# Interface mutations in a minibinder against a HAD domain protein

The starting design is a 79-residue helical minibinder that rests mainly on its third helix. Its F62, Y63, Y66 and Y67 cover a largely hydrophobic target surface that includes L33, L39 and W64, while its F49, on helix 2, meets target L68, N72 and V76. The target is a HAD domain-containing protein from Betaproteobacteria.

Target: MAIINARDLVLFTDFDGVLHPADEPALDSAGRLLANERLFAWLPILVGILERYPEVRIVVSSDWRRLLDDENLRQVLGPLGSRFAGIVETWGASRADEILAEVRRRKLTHWLAVDDHPSVLAASRLDTRFIPCPPDAGLSAPAVQAMLRKRLTEILEAVIRSSDNYPKADNSV

Starting design: MRRRRRRRLSLEALFSLAQTALDRFANSSSRNSEAVLEEVKKEVTKVLFRRANSPGDIREAFYYAYYLKSILRSYRRRR

In silico complex, binder last:
């Protein structure tokens, strides 16, 4: 389990329906894979959003954590691979339950989750740290991008206030 | 140097290997456990990503792994 600093924000990141459409692999009549140009098509959007937030660490919540090892997960995250901070290691009745169990296990104060699973949509009605994605648009949806940017800003301001409880020389003078 | 040769395997050749390995599992299911199949898929996936040298290679390796994941679901539902 990777070390998460107290001032870091953990972004629980799903893949299918978030970084690319939740489409099944397509085969031709001979059983060979057809090319899929849509895989990770929305990753650059996340790269752009996180560029101004070096404090964001990524914990993979995707089912892909069952097949891909940590090195593979870092590679598929591309430019975000250096932010990789492990996987959701807990199992639960739903995706949202698994994420909440991982939050408790890691004792996280600052986190968000982007996910297309119906349980994340349901949980988002009571907890704004869950950011539901439409599975056919994922991070390409402007509403998802706006909410993610808003939540990142809100949490980072709270983290700064918690870290800077003592008066500091301000250079406003 | 043998290390240089390992990095030159094509993803297409690795795809054929993965398909062959998975087909062997389907034909010998009574003695192979799902755990053994999972380990084979993980090892093939590791080789795929070790040989990937570009963002395009990584996406193609992931696409191959996507197919392996689909096969795992199919085998879990076999009668």
């Amino acid at each position: 389990m990777a070390i998460i600093n107290a001032r870091d924000l953990v972004l629980f990141t799903d893949f299918d329906g978030v970084l690319h459409p939740a489409d099944e692999p397509a085969l031709d009549s001979a059983g060979r894979l057809l090319a899929n140009e849509r895989l990770f098509a929305w990753l650059p959007i996340l790269v752009g959003i996180l560029e101004r937030y070096p404090e964001v660490r990524i914990v993979v919540s995707s089912d892909w954590r069952r097949l891909l090892d940590d090195e593979n997960l870092r590679q598929v995250l591309g430019p975000l691979g250096s932010r990789f901070a492990g996987i959701v290691e807990t199992w639960g009745a739903s995706r949202a339950d698994e994420i909440l169990a991982e939050v408790r296990r890691r004792k996280l104060t600052h986190w968000l989750a982007v996910d297309d699973h119906p349980s994340v949509l349901a949980a988002s009605r009571l907890d704004t740290r869950f950011i539901p994605c439409p599975p056919d648009a994922g991070l390409s949806a402007p509403a998802v991008q706006a909410m993610l940017r808003k939540r990142l800003t809100e949490i980072l301001e709270a983290v700064i206030r918690s870290s800077d409880n003592y008066p500091k020389a301000d250079n406003s003078v | 140097m043998r290390r240089r040769r390992r990095r030159r395997l094509s993803l297409e050749a690795l795809f054929s290997l993965a398909q062959t390995a998975l087909d062997r599992f389907a034909n010998s299911s009574s003695r192979n456990s799902e755990a053994v199949l999972e380990e084979v898929k993980k090892e093939v996936t590791k080789v795929l990503f070790r040989r990937a040298n570009s963002p395009g290679d990584i996406r193609e390796a992931f696409y191959y792994a996507y197919y392996l994941k689909s096969i795992l679901r199919s085998y879990r539902r076999r009668r």

All structures and effects described here are computational predictions, not measurements. Each trial mutates the best binder so far, called the template.

## Helix 1 and the central contacts of helix 3

Trial 1, Q19→L, is predicted to improve binding. Neither side chain at this helix 1 position makes steady target contact, and binder K69 loses its packing on target D63, so the contacts do not explain the gain. Leucine may help indirectly by favoring the helical fold. The mutation enters the template.

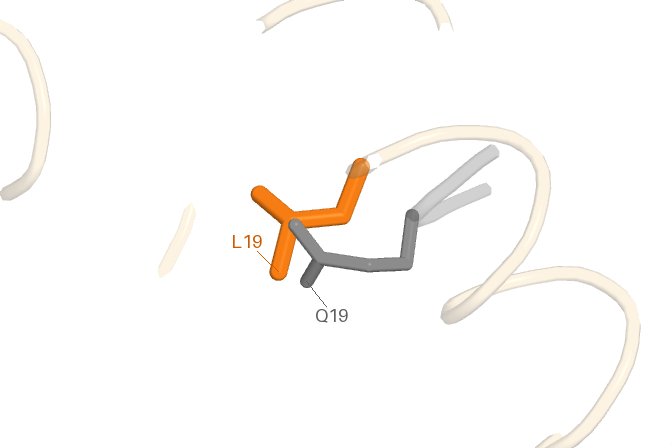
Q19→L, with the old side chain gray and the new one orange; target residues, blue in the close-ups, are too distant to be drawn here. The close-ups each come from a single predicted structure, whose polar contacts are dashed; some don't hold up in repeat predictions, and the text doesn't count them.

When K42→E/F62→V/R73→K is modeled in trial 2, the complex is strongly destabilized. In the template, K42 grazes target R66 and L67, F62 fills a pocket including target F40, W64 and V76, and R73 pairs with target E24. The variant has no reliable pose, so no single mutation can be blamed. It is discarded.

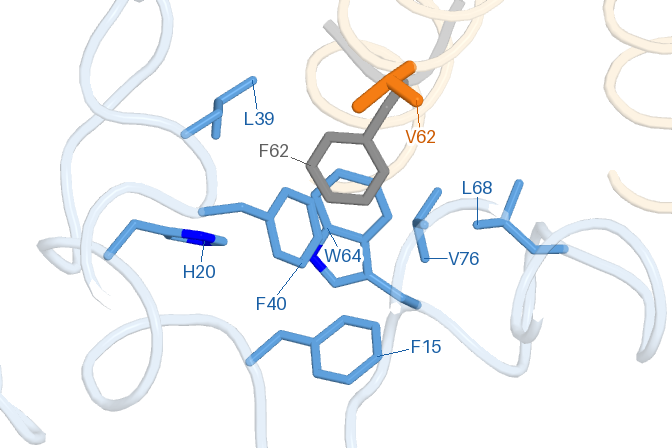
F62→V beside target F15, H20, L39, F40, W64, L68 and V76.

Trial 3, Y63→D/Y66→S/R73→Q, sends predicted binding sharply downward, again without a credible pose. Binder Y63 had packed around target L33 and L39, Y66 on target P25, L39 and W64, and both had hydrogen-bonded to the target backbone. Replacing two rings with small polar groups while removing R73's charge plausibly strips away too much interface. The template stands.

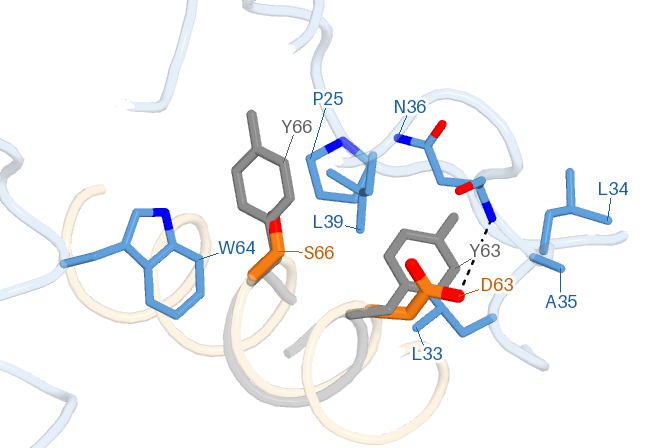
Y63→D/Y66→S near target P25, L33, N36, L39 and W64.

After F62→R/Y63→Q/A65→V in trial 4, the binder is predicted to bind more tightly. R62 packs on target F40, W64 and V76, less of the pocket than phenylalanine covered. Q63 gives up tyrosine's broad packing and hydrogen-bonds to the backbone of target N36 instead of L34. V65 extends alanine's contact with target W64 to L67 and L68, a natural setting for a hydrophobic branch. On helix 2, binder E38 gains a salt bridge to target R66, and K42 packs on that residue. Credit cannot be divided, and all three mutations are carried forward.

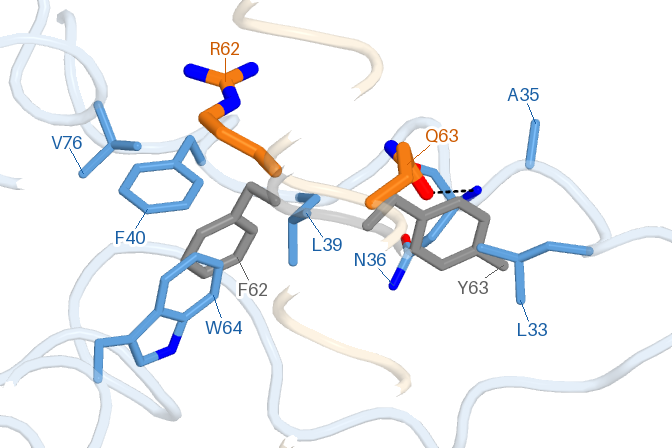
F62→R/Y63→Q among target L33, N36, L39, F40, W64 and V76.

## Helix 2 and its neighbors

Trial 5, K41→L, gives a better predicted interface than the template's. Both side chains pack on target L67, but leucine offers a hydrophobic partner without bringing a charge alongside, which may explain the gain. L41 joins the template.

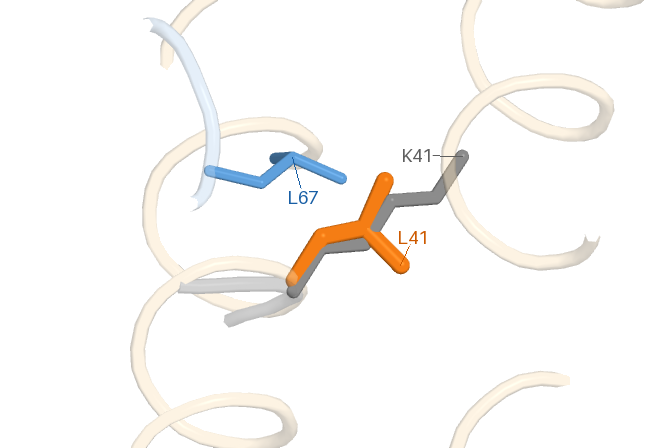
K41→L next to target L67.

In trial 6, F15→Y/E34→R/T45→R is predicted to reduce binding severely, and no dependable pose emerges. Binder F15 and E34 had only brushed target L33 and R66, respectively, whereas T45 had hydrogen-bonded to the backbone of target L67 and packed on L68. The new arginines may crowd this area or repel target R66. None of the mutations is kept.

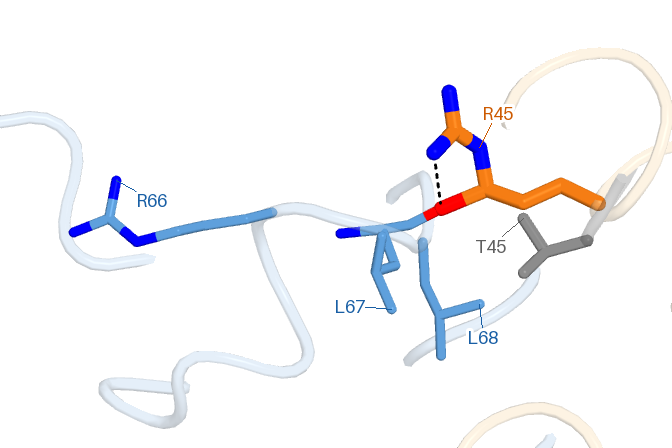
T45→R near target R66, L67 and L68.

With F49→Y/Y64→A/Y67→L, trial 7, binding is expected to be badly compromised. Y49 keeps target L68 and N72 but loses Q75 and V76. A64 no longer reaches target L33, and binder L67 retains that contact but loses target P25 and L27. Binder T45 also loses its contacts. Thinner packing at both edges of the site probably outweighs a few gains elsewhere, and the variant is set aside.

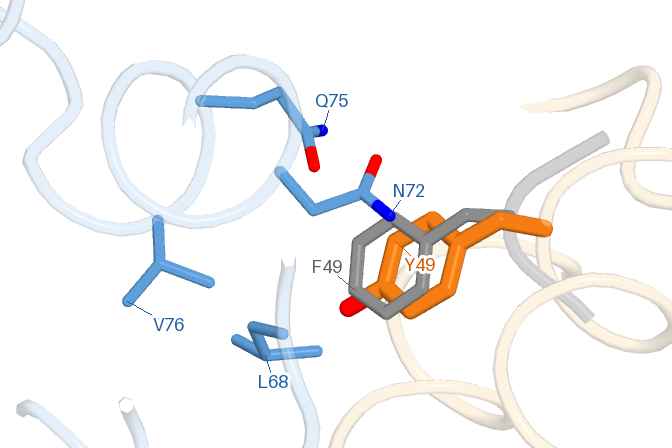
F49→Y beside target L68, N72, Q75 and V76.

## Along helix 3

Modeling R77→M in trial 8 leaves the complex about as stable as before. Methionine gives up arginine's salt bridge to target E24 and makes no steady contact. The bridge seems dispensable, perhaps because binder R73 pairs with the same glutamate. The template keeps R77.

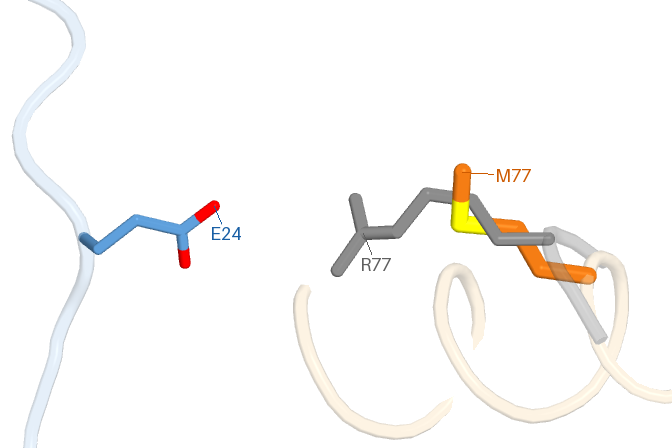
R77→M near target E24.

Trial 9, L72→I, moves predicted binding in neither direction. Leucine just reaches target R66, while isoleucine packs on target L67. This exchange between similar hydrophobic residues brings no evident benefit and is not adopted.

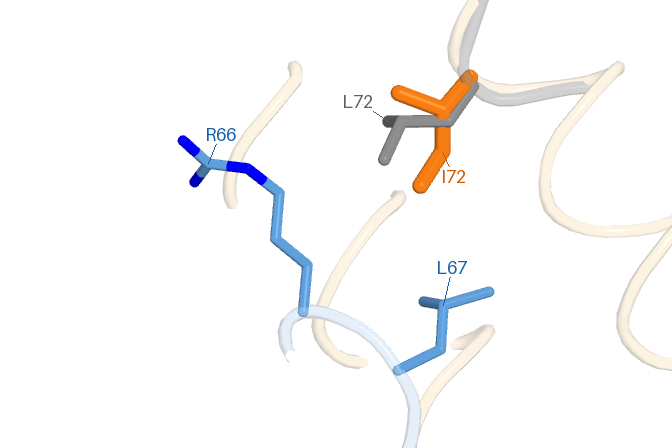
L72→I beside target R66 and L67.

After Q63→E in trial 10, the binder is expected to bind much as before. Glutamate preserves the hydrogen bond to the backbone of target N36 and the packing on N36 and L39, and adds target A35. Shape and hydrogen bonding appear to matter more here than charge. Q63 stays.

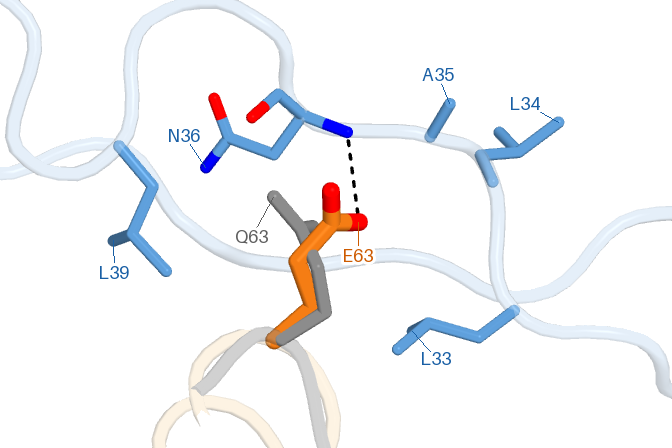
Q63→E against target L33, L34, A35, N36 and L39.

For trial 11, R76→M, the predicted interface roughly equals the template's. Arginine sits near the like charge of target R66, which methionine only skims. Any repulsion thus seems minor, and R76 remains.

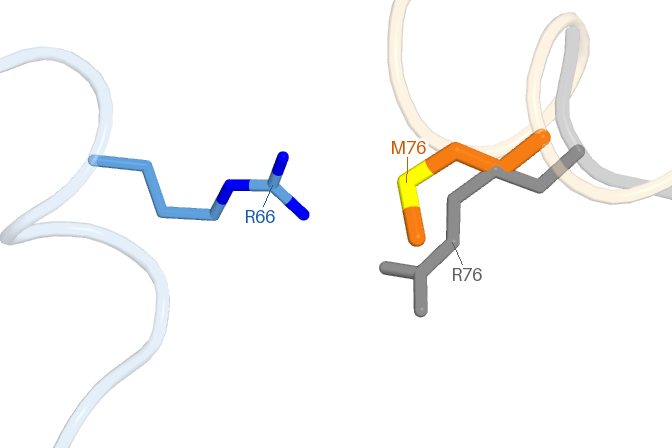
R76→M near target R66.

## Contacts across helices 2 and 3

Trial 12, E38→I/T45→M/Y66→R, is predicted to weaken binding greatly. I38 forfeits the salt bridge to target R66, and M45 packs on target L67 and L68 without threonine's hydrogen bond. The arginine at binder position 66 keeps most of tyrosine's contacts and adds a salt bridge to target D16. That pairing may not repay the loss of an aromatic ring and two polar links, though the effects are not separable. The template is unchanged.

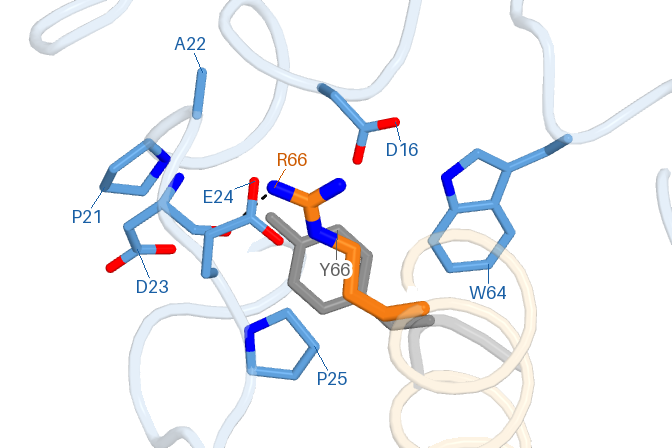
Y66→R among target D16, D23, P25 and W64.

With R62→V in trial 13, predicted binding is essentially untouched. Valine keeps target F40 and W64 and trades V76 for L39. Binder E12 gains a salt bridge to target R32, while T45 loses its contacts. Valine is therefore tolerated in this template, suggesting that trial 2 suffered from its other mutations or its different background. R62 is retained.

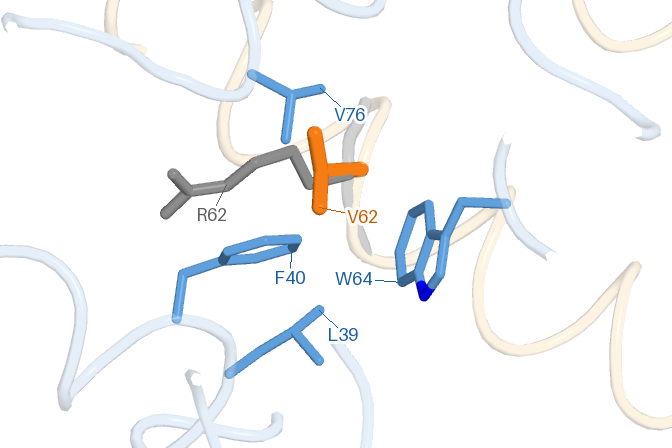
R62→V beside target L39, F40, W64 and V76.

When R62→M is modeled in trial 14, the complex is largely unaffected. Methionine packs on target F40, W64 and V76 just as arginine does, implying that arginine contributes through its aliphatic stem. Binder T45 again loses its contacts at no apparent cost. The mutation is not carried forward.

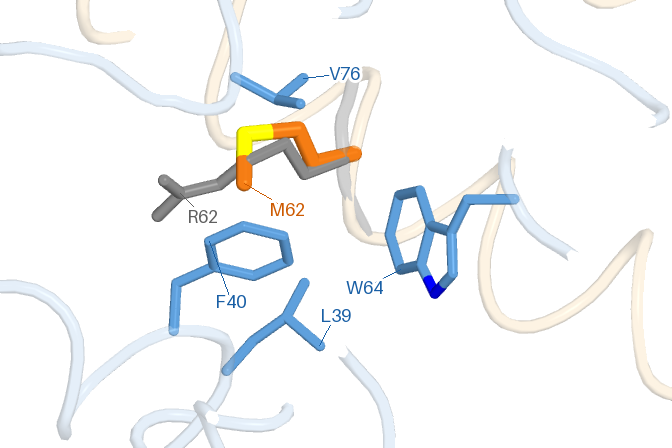
R62→M beside target L39, F40, W64 and V76.

Trial 15, I58→V/Y67→D/K69→N, lowers predicted binding steeply. The shorter V58 loses target V76 and hardly reaches Q75. D67 keeps only target L33, bringing a charge to a hydrophobic patch and abandoning P25 and L27. N69 loses the salt bridge to target D16 and the packing on W64, and binder Y64 and Y66 also shed contacts. These losses plausibly add up, and the variant is dropped.

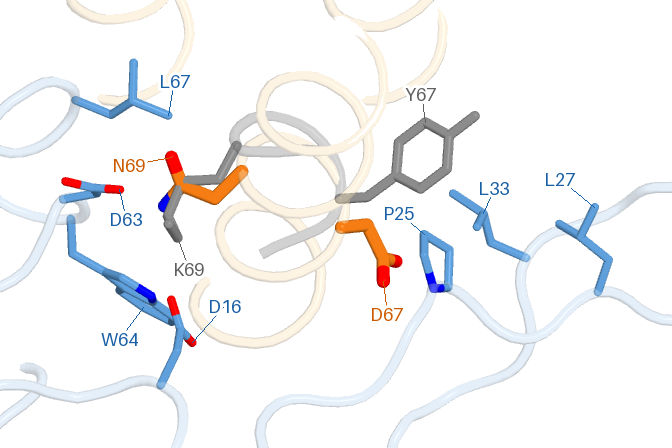
Y67→D/K69→N near target D16, P25, L27, L33, W64 and L67.

## The final interface

The best design overall is that of trial 5, carrying Q19→L/K41→L/F62→R/Y63→Q/A65→V. It is predicted to bind far better than the start, with a confidently modeled interface.

Final design: MRRRRRRRLSLEALFSLALTALDRFANSSSRNSEAVLEEVLKEVTKVLFRRANSPGDIREARQYVYYLKSILRSYRRRR

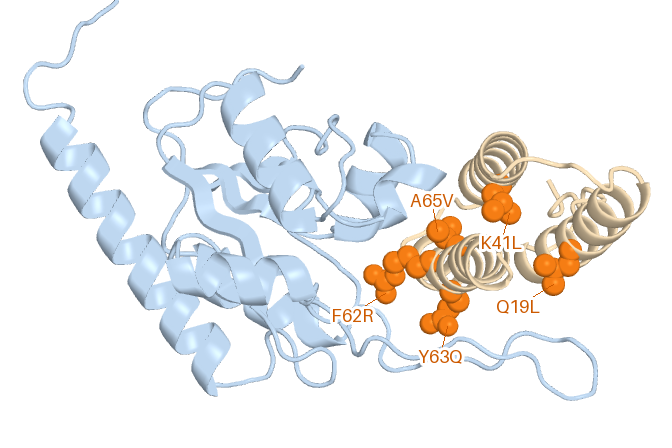
The final complex, with the target pale blue, the binder pale orange and the side chains that differ from the start as orange spheres.

The predictions favor hydrophobic coverage of target W64, L67 and L68 by binder L41 and V65, flanked by F49 and I58 on target Q75 and V76. They also favor tyrosines at binder positions 64, 66 and 67 over the target loop from D23 to L39, and leucine at position 19, away from the interface. Binder E38, K69 and R73 supply charges complementary to target R66, D16 and E24.

Binder position 62 accepts arginine, valine or methionine, all offering nonpolar packing, and position 63 accepts glutamine or glutamate hydrogen-bonded to target N36. The charges at binder positions 76 and 77 appear optional.

The predictions disfavor replacing the tyrosines at 64, 66 and 67 with smaller or charged residues, shortening I58 or K69, and adding arginines near target R66. Each of these changes appears only alongside other mutations, so its individual cost is uncertain.